The target is a YdhG-like domain-containing protein from Pseudomonadota.

Target sequence: MTTTDPRVDAYIANAAPFARPLLERLRRDVHAACSHIDESIRWGRPVFMHQGRLIAGMAAFKQHASFGYWRASEVTGAARNDGMGQFGRLRTLDDLPPAKDIAEQVRRAVTLVDSDAPRPARPRTPRPALEMPEVMRSALAAHPAAKATFDGFPPSQRRDYVEWIVEAKREDTRDRRLAQALEWLAEGKPRHWKHMPR

Starting nanobody, numbered sequentially along the chain: QVQLVESGGGLVQAGGSLRLSCAASGRTIRNDPVGWFRQAPGKERDIVAAIIPFIGSIYYADSVKGRFTISRDNAKNTVYLQMNSLKPEDTAVYYCNAEIQLPGQSRPIESWGQGTQVTVSS

Predicted structure:
């Protein structure tokens, strides 16, 4: 329904059999709550992102699964802010709250991200993919570290770089932006890293 | 601002052990994801292990499972990587990385240490 990541598919498929329905349910409920959720793998675990920022993550272990919000205290209230997985150790579907509770929490997490953004009158519907310019494709192919970083970003963060290059009106500006992008990518940085929390 | 400083690297014989430390300063990293990455000569930087507090998860790459242990001492604001049964293939520069959540803001600050060299001889 929304953007999914094949690496998350693989993570779930490789999880212990008891955990697969738990992870699938959590994944479905997160996407059902908001159409603008991207997926990625961070620190070896599935994470859910909105506007390039973490909102939640999940994992499967030998005897339980877990799910948690990045900003748990603000999503669930101060009385339940303990830094553990939001729903405790998950072993069966009965351990999960109703889908409506997850939807409310996810929407609150999304709202927190939206309220911190300085300028996002962006549509909630996915924007059409920007075509990567050939000069950018060639430059990434010539810089394997930068390419690996770029390919590992969520689609929205990849789009941020492509958009920056495409928006240059002059070729010299484009070339300077591309050189800078390669440097930041080699350092593991998303396009807007300077505007991330200070 | 958050600064990460790795220490504990060195030269060790195969089969030996080292304990790496990643000391954070500037703010507490108790609730932030922290990972150890390594980069061997001529290779890309790869994840080794991570603590992801908000989902209660610890991650290990397959190549180090059973040999390496990541842990955290919140009182010292420090994350450790205990490396046992070291192999020459573990030779690399090891980097600490954290995603720092600031109060009242949803945008994390990504911080990397300068790296510490681990060399495992046969």
């Amino acid at each position: 329904m929304t953007t999914t990541d094949p690496r998350v598919d693989a993570y779930i498929a490789n999880a212990a059999p008891f955990a697969r329905p738990l992870l699938e349910r959590l994944r479905r409920d997160v996407h059902a709550a908001c159409s603008h959720i991207d997926e990625s793998i961070r620190w070896g675990r599935p994470v859910f992102m909105h506007q390039g920022r973490l909102i939640a993550g999940m994992a499967a272990f030998k005897q339980h699964a877990s799910f948690g919000y990045w900003r748990a205290s603000e999503v669930t209230g101060a009385a339940r802010n303990d830094g553990m997985g939001q729903f405790g150790r998950l072993r069966t579907l009965d351990d999960l709250p109703p889908a409506k509770d997850i939807a409310e929490q996810v929407r609150r997490a999304v709202t927190l991200v939206d309220s911190d953004a300085p300028r996002p009158a962006r549509p909630r519907t996915p924007r059409p993919a920007l075509e990567m310019p050939e000069v950018m494709r060639s430059a990434l192919a010539a810089h394997p570290a930068a390419k690996a970083t770029f390919d590992g970003f969520p689609p929205s963060q990849r789009r941020d770089y492509v958009e920056w290059i495409v928006e240059a009106k002059r070729e010299d500006t484009r070339d300077r932006r591309l050189a800078q992008a390669l440097e930041w990518l080699a350092e593991g940085k998303p396009r807007h890293w300077k505007h991330m929390p200070r | 601002q958050v600064q990460l400083v790795e220490s504990g690297g060195g030269l060790v014989q195969a089969g030996g052990s080292l304990r790496l430390s990643c000391a954070a300063s500037g703010r507490t990293i108790r609730n932030d994801p922290v990972g150890w990455f390594r980069q061997a000569p001529g290779k890309e930087r790869d994840i080794v292990a991570a603590i992801i507090p908000f989902i209660g998860s610890i991650y290990y790459a397959d190549s180090v499972k059973g040999r390496f242990t990541i842990s955290r001492d919140n009182a010292k604001n420090t994350v450790y990587l205990q490396m046992n049964s070291l192999k020459p293939e573990d030779t690399a520069v090891y980097y600490c990385n954290a995603e720092i959540q600031l109060p009242g803001q949803s945008r994390p600050i990504e911080s990397w240490g300068q790296g510490t060299q681990v060399t495992v001889s046969s």

All structures here are computed, so every effect on binding is a prediction and not a measurement.

## Candidate 1: position 57

The first replacement is serine 57 to methionine, in the binder's CDR2. The serine hydrogen-bonds to the target's Arg45 and rests against its Phe61.

This candidate is expected to be a much weaker binder, and the starting sequence remains the parent. The model cannot place it reliably on the target. Methionine lacks the hydroxyl and needs more room, so the lost bond, crowding or both may be responsible.

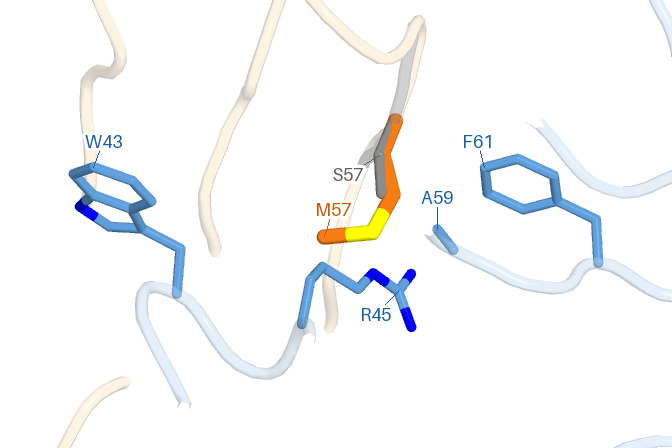
Serine 57 to methionine, overlaid on the parent's pose near target Arg45 and Phe61, with the old side chain gray, the new one orange and target residues blue. Here and below, any dashes link polar atoms that lie close in one sampled model; the text counts only contacts that most of the models share.

## Candidate 2: position 33

In CDR1, the replacement is proline 33 to asparagine. The proline lies against the target's Trp43 and Trp70.

In silico, the candidate performs about as well as the parent sequence, which stays. Asn33 touches both tryptophans. The binder resettles, gaining CDR3 contacts with target Glu74 and Asp116 while CDR2 loses some and gains another. The proline ring itself seems dispensable.

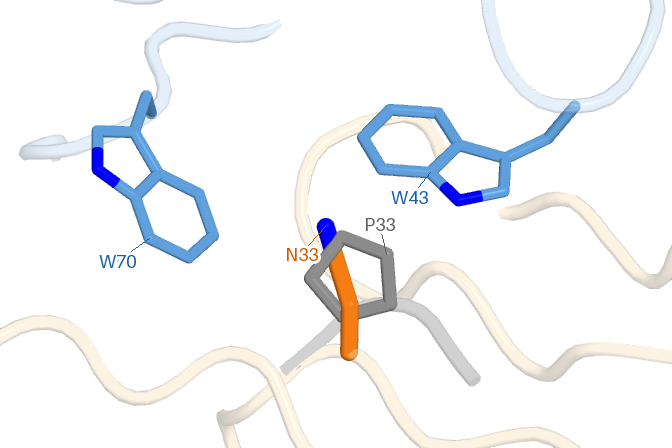
Proline 33 to asparagine, beside target Trp43 and Trp70.

## Candidate 3: position 54

Next comes phenylalanine 54 to asparagine. This CDR2 ring sits among the target's Trp43, Ala56, Tyr69 and Trp70.

The predicted effect is neutral, and the replacement is not kept. Asn54 reaches only Trp70, which gains contact with the binder's Ile52 and loses packing from its Gln101. The contacts do not explain why giving up so much aromatic packing costs so little.

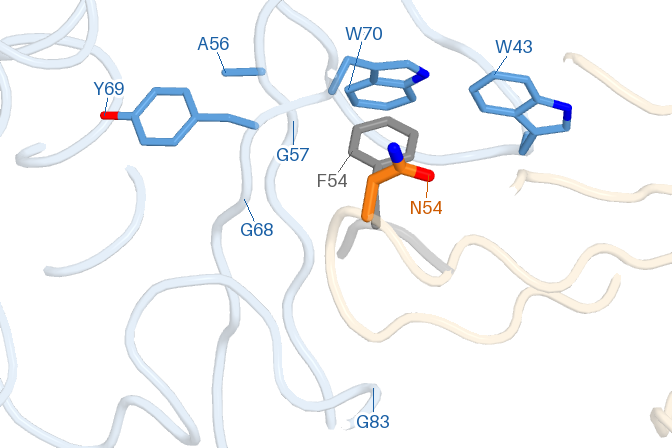
Phenylalanine 54 to asparagine, with target Trp43, Ala56, Tyr69 and Trp70.

## Candidate 4: positions 58 and 59

Two CDR2 replacements come together: isoleucine 58 to valine and tyrosine 59 to asparagine. The backbone of Ile58 hydrogen-bonds to target Arg45, while Tyr59 covers target Trp43, Gly44 and Arg45.

By the model, the candidate is about as likely to bind as the parent sequence, so neither is adopted. Val58 keeps the bond, which needs no particular side chain. Asn59 still touches Arg45 and hydrogen-bonds to the backbone of Trp43, perhaps offsetting the lost ring. The binder's Pro108 also meets target Arg53.

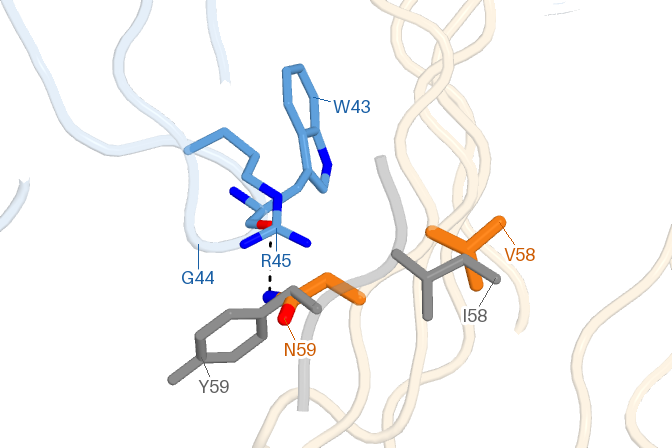
Isoleucine 58 to valine and tyrosine 59 to asparagine, along target Trp43, Gly44 and Arg45.

## Candidate 5: position 54

Here the replacement is phenylalanine 54 to threonine, at the ring that contacts target Trp43, Ala56, Tyr69 and Trp70.

The candidate underperforms in silico and is dropped. Thr54 touches target Gly68, Tyr69 and Trp70, and the binder's Gln101 stops leaning on Trp70. Losing the ring cannot be the whole reason, since asparagine is tolerated. Threonine branches at its beta carbon, next to the backbone, which may suit this loop poorly.

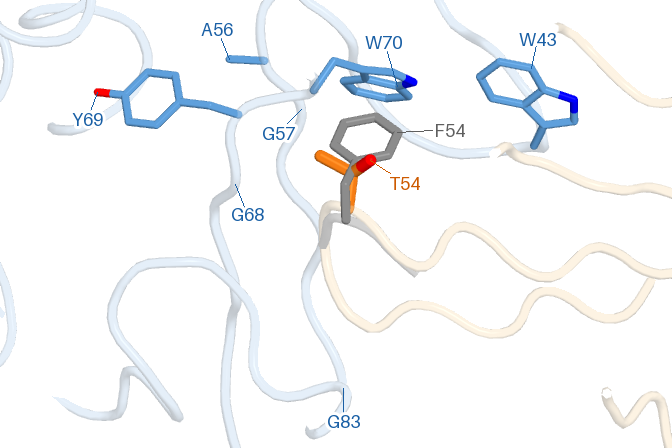
Phenylalanine 54 to threonine, near target Trp43, Gly68, Tyr69 and Trp70.

## Candidate 6: positions 33 and 104

This candidate combines proline 33 to tyrosine with glycine 104 to asparagine. Pro33 contacts target Trp43 and Trp70, whereas Gly104, in CDR3, only grazes target Asp116.

The predicted effect is strongly negative, and the parent sequence stands. No dependable complex emerges. A bulky tyrosine could crowd the tryptophans where the smaller asparagine fits, but the two replacements cannot be separated here.

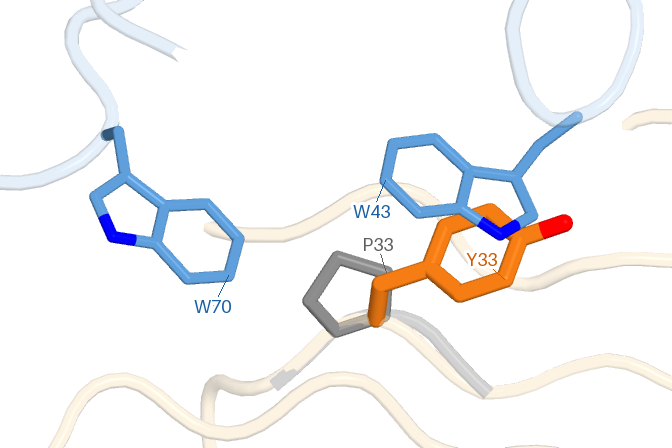
Proline 33 to tyrosine, overlaid on the parent's pose beside target Trp43 and Trp70.

## Candidate 7: position 59

The replacement tyrosine 59 to phenylalanine removes the hydroxyl from the ring lying over target Trp43, Gly44 and Arg45.

Predicted binding is essentially unchanged, and tyrosine stays. Although the binder moves, Phe59 keeps the same partners, suggesting that the hydroxyl contributes little.

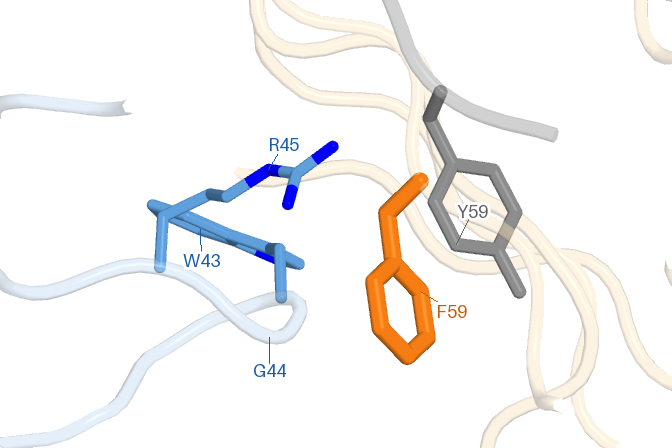
Tyrosine 59 to phenylalanine, over target Trp43, Gly44 and Arg45.

## Candidate 8: position 104

In CDR3, the replacement is glycine 104 to aspartate. The glycine makes only glancing contact with target Asp116.

The candidate matches the parent sequence in silico and does not displace it. Asp104 is just as loosely associated with Asp116, probably too loosely for the like charges to matter. This tolerance points toward Tyr33 as the trouble in candidate 6, without proving it.

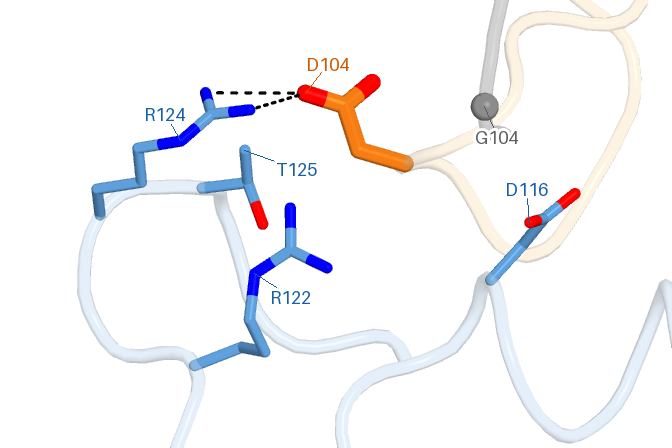
Glycine 104 to aspartate, with the parent overlaid on the new pose, near target Asp116, Arg122 and Arg124.

## Candidate 9: positions 54 and 109

The replacements are phenylalanine 54 to leucine and isoleucine 109 to aspartate. Phe54 touches target Trp43, Ala56, Tyr69 and Trp70, and Ile109, in CDR3, rests on Pro197 and Arg198 at the target's C terminus.

By the model, this candidate is far less likely to bind, and it is discarded. Its position on the target is uncertain. Leucine removes a flat aromatic face and aspartate puts charge in place of a nonpolar contact, so either could be responsible.

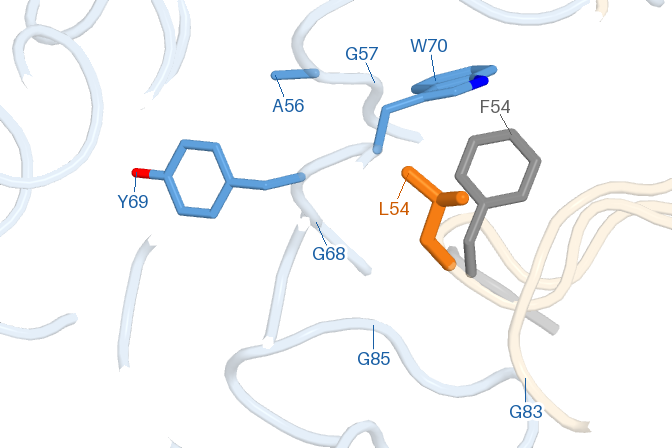
Phenylalanine 54 to leucine, near target Ala56, Tyr69 and Trp70.

## Candidate 10: position 100

Now the replacement is isoleucine 100 to proline, at a CDR3 residue that just brushes target Trp70.

No clear predicted effect follows, and the parent sequence is retained. Pro100 is equally peripheral, while the binder's neighboring Gln101 picks up target Leu54. The loop apparently accepts a more constrained backbone here without profiting from it.

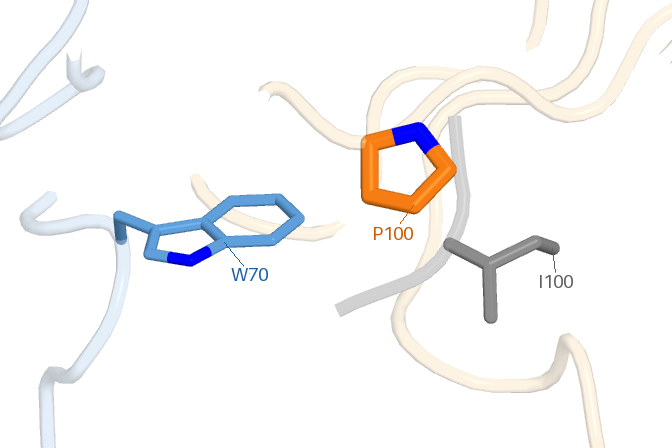
Isoleucine 100 to proline, with the parent overlaid on the new pose, beside target Trp70.

## Candidate 11: positions 55 and 108

This candidate pairs isoleucine 55 to leucine with proline 108 to glutamate. Ile55, in CDR2, lies against target Arg45, Gly57, Met58 and Gly68, and its backbone hydrogen-bonds to target Ser66. Pro108, in CDR3, has no lasting partner.

It is expected to be a stronger binder and becomes the parent sequence, carrying both replacements forward. Leu55 exchanges Gly68 for target Phe67 and keeps the other contacts, while Glu108 reaches target Trp70. The binder's Phe54 moves from Ala56 to Gly68. Leucine may fit the target's strands better, or glutamate may extend the interface usefully, but neither is tested alone.

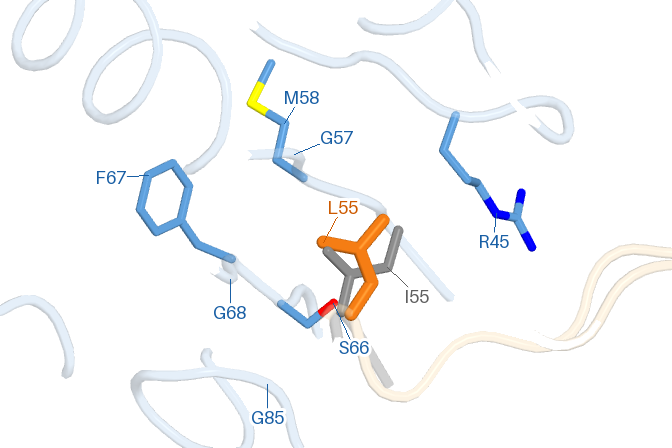
Isoleucine 55 to leucine, among target Arg45, Gly57, Met58, Ser66, Phe67 and Gly68.

## Candidate 12: position 32

The replacement is aspartate 32 to serine, at a CDR1 position with no consistent target contact.

The candidate outperforms the parent sequence in silico and takes its place. Ser32 has no steady partner either, and the binder's Gln101 even loses a hydrogen bond to target Trp70. The contacts do not account for the gain, though an indirect effect on loop shape or charge is possible.

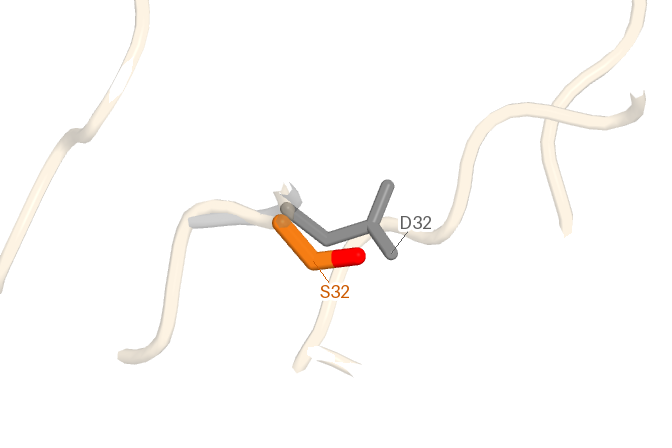
Aspartate 32 to serine, with no target residue close enough to draw.

## Candidate 13: positions 54 and 101

Here phenylalanine 54 to tyrosine accompanies glutamine 101 to isoleucine. Phe54 now contacts target Trp43, Gly68, Tyr69 and Trp70. Gln101, in CDR3, lies along target Trp70 and Arg71 and has a hydrogen bond to the backbone of Trp70.

A much weaker binder is expected, so neither replacement is kept. Tyr54 trades Tyr69 for target Gly57. Ile101 retains the packing but cannot make the side-chain hydrogen bond, and the binder's Ser106 loses a backbone bond to target Asp116. The missing bonds or a poorly accommodated tyrosine hydroxyl could explain the drop.

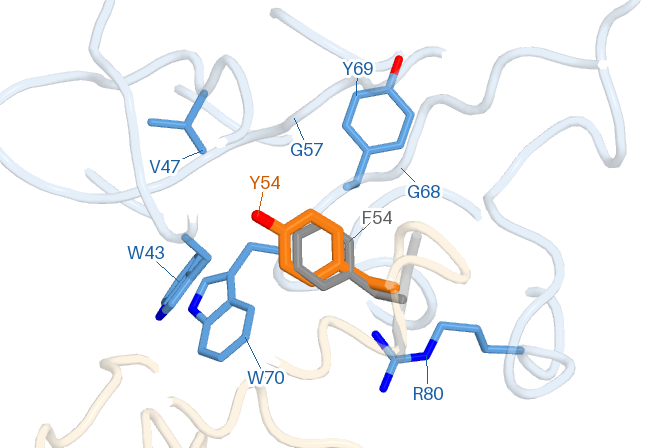
Phenylalanine 54 to tyrosine, with the parent overlaid on the new pose, near target Trp43, Gly57, Gly68, Tyr69 and Trp70.

## Candidate 14: position 31

In CDR1, the replacement is asparagine 31 to aspartate. The asparagine makes no regular contact with the target.

The model finds binding about equally likely, and the parent sequence continues. Asp31 also lacks a stable partner. Since adding a negative charge here changes little, the gain at position 32 probably involves more than net charge.

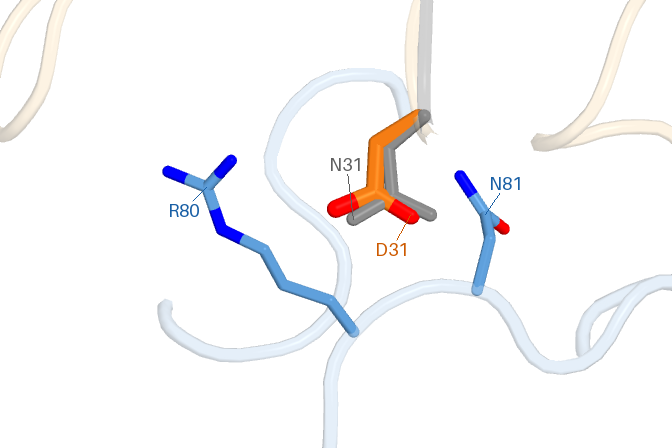
Asparagine 31 to aspartate, with the parent overlaid on the new pose, near target Arg80 and Asn81.

## Candidate 15: position 54

The replacement phenylalanine 54 to threonine returns, now in a parent sequence with Ser32, Leu55 and Glu108. The ring touches target Trp43, Gly68, Tyr69 and Trp70.

This time the predicted effect is strongly negative, and phenylalanine stays. The model finds no convincing arrangement for the complex. Threonine's short, branched shape again seems a poor fit, and this parent may depend more on the ring.

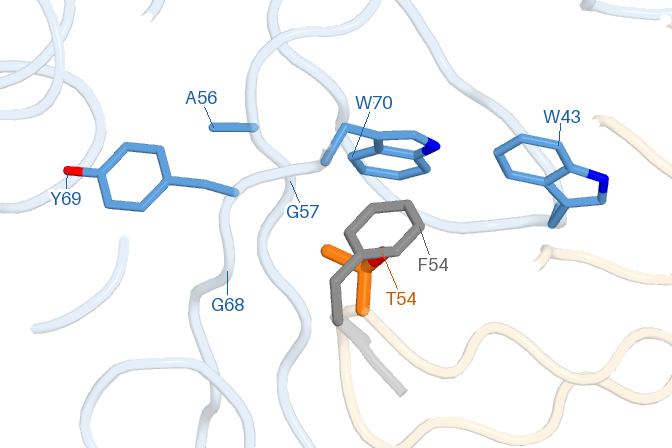
Phenylalanine 54 to threonine, with target Trp43, Gly68, Tyr69 and Trp70.

## Candidate 16: position 99

The replacement is glutamate 99 to leucine, in CDR3. The glutamate forms a salt bridge with target Arg42 and lies against target Trp43.

By the model, the candidate is more likely to bind, and it becomes the parent sequence. Leu99 gives up the salt bridge but touches both Trp43 and Trp70. As the binder adjusts, its Phe54 reaches target Leu54 and its Glu108 forms a salt bridge with target Arg53, while its Ser106 loses packing with Arg53 and hydrogen bonds to target Asp116. A nonpolar side chain probably suits the tryptophans better than a carboxylate, which is costly to strip of water.

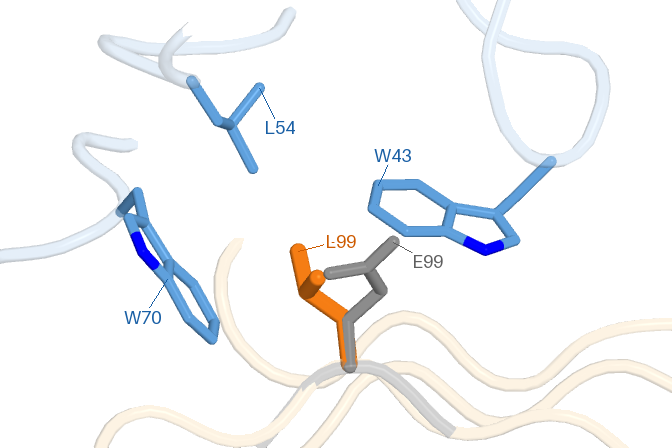
Glutamate 99 to leucine, with the parent overlaid on the new pose, beside target Trp43, Leu54 and Trp70.

## Candidate 17: position 26

Here the replacement is glycine 26 to alanine, at a CDR1 position without a steady target partner.

Performance in silico is level with the parent sequence, so glycine remains. Ala26 likewise stays clear of the interface, presumably leaving its methyl group little to do. The binder's Ser106 regains a hydrogen bond to target Asp116, with no evident benefit.

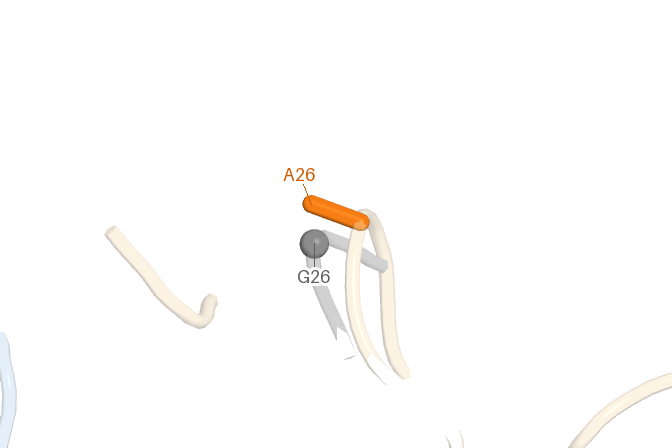
Glycine 26 to alanine, with the parent overlaid on the new pose and no target residue close enough to draw.

## Candidate 18: position 54

The replacement is phenylalanine 54 to isoleucine. In this parent sequence, the ring contacts target Trp43, Leu54, Gly68, Tyr69 and Trp70.

The candidate underperforms badly in silico and is set aside. Ile54 touches only Trp70, and packing is lost between the binder's Gln101 and Trp70 and between its Glu108 and target Arg53. Hydrophobicity alone appears insufficient. Isoleucine shares threonine's beta branch, which phenylalanine and the tolerated asparagine lack, so shape is a plausible cause.

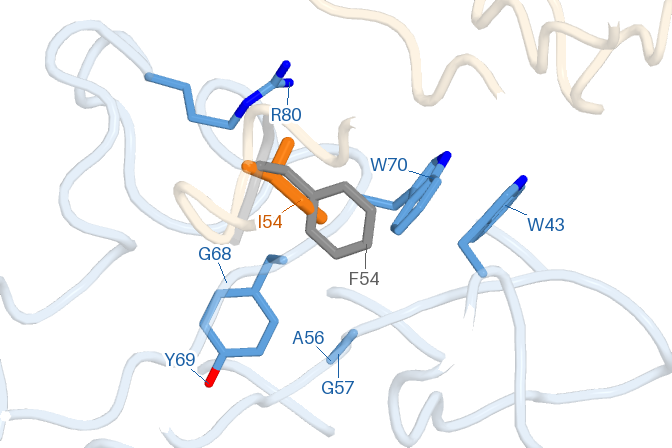
Phenylalanine 54 to isoleucine, near target Trp43, Gly68, Tyr69 and Trp70.

## The final design

The best design is candidate 16, which carries aspartate 32 to serine, isoleucine 55 to leucine, glutamate 99 to leucine and proline 108 to glutamate. It is expected to be a much stronger binder than the starting nanobody, and its interface is modeled with confidence.

Final sequence: QVQLVESGGGLVQAGGSLRLSCAASGRTIRNSPVGWFRQAPGKERDIVAAIIPFLGSIYYADSVKGRFTISRDNAKNTVYLQMNSLKPEDTAVYYCNALIQLPGQSREIESWGQGTQVTVSS

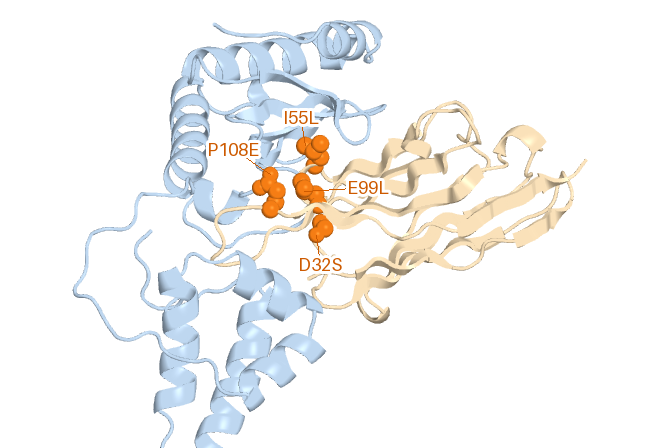
The whole final complex, with the target pale blue, the binder pale orange and the side chains that differ from the start as orange spheres.

## What this target wants

The predictions favor largely nonpolar cover for the target's Trp43 and Trp70. The binder's Pro33, Phe54 and Leu99 touch both, while its Ile47, Ala50, Ile52 and Tyr59 add contact with Trp43. Leucine is preferred to glutamate at 99, and nothing tried at 54 improves on phenylalanine.

Along the target's strands, the model favors leucine at binder position 55, adopted together with glutamate at 108, and the small, polar Ser57 for bonding to target Arg45. The binder's backbone supplies further hydrogen bonds, from position 55 to Ser66, 56 to Gly83 and 58 to Arg45. Its acidic residues sit well opposite the target's arginines, Glu108 with Arg53 and Glu110 with Arg42. Serine is favored over aspartate at 32, for reasons the contacts leave open, while binder positions 26, 31, 58, 59, 100 and 104 show some tolerance.

The predictions argue against methionine at 57 and beta-branched residues at 54. They also disfavor Tyr33 with Asn104, Leu54 with Asp109, and Tyr54 with Ile101, although these binder replacements are judged only as pairs.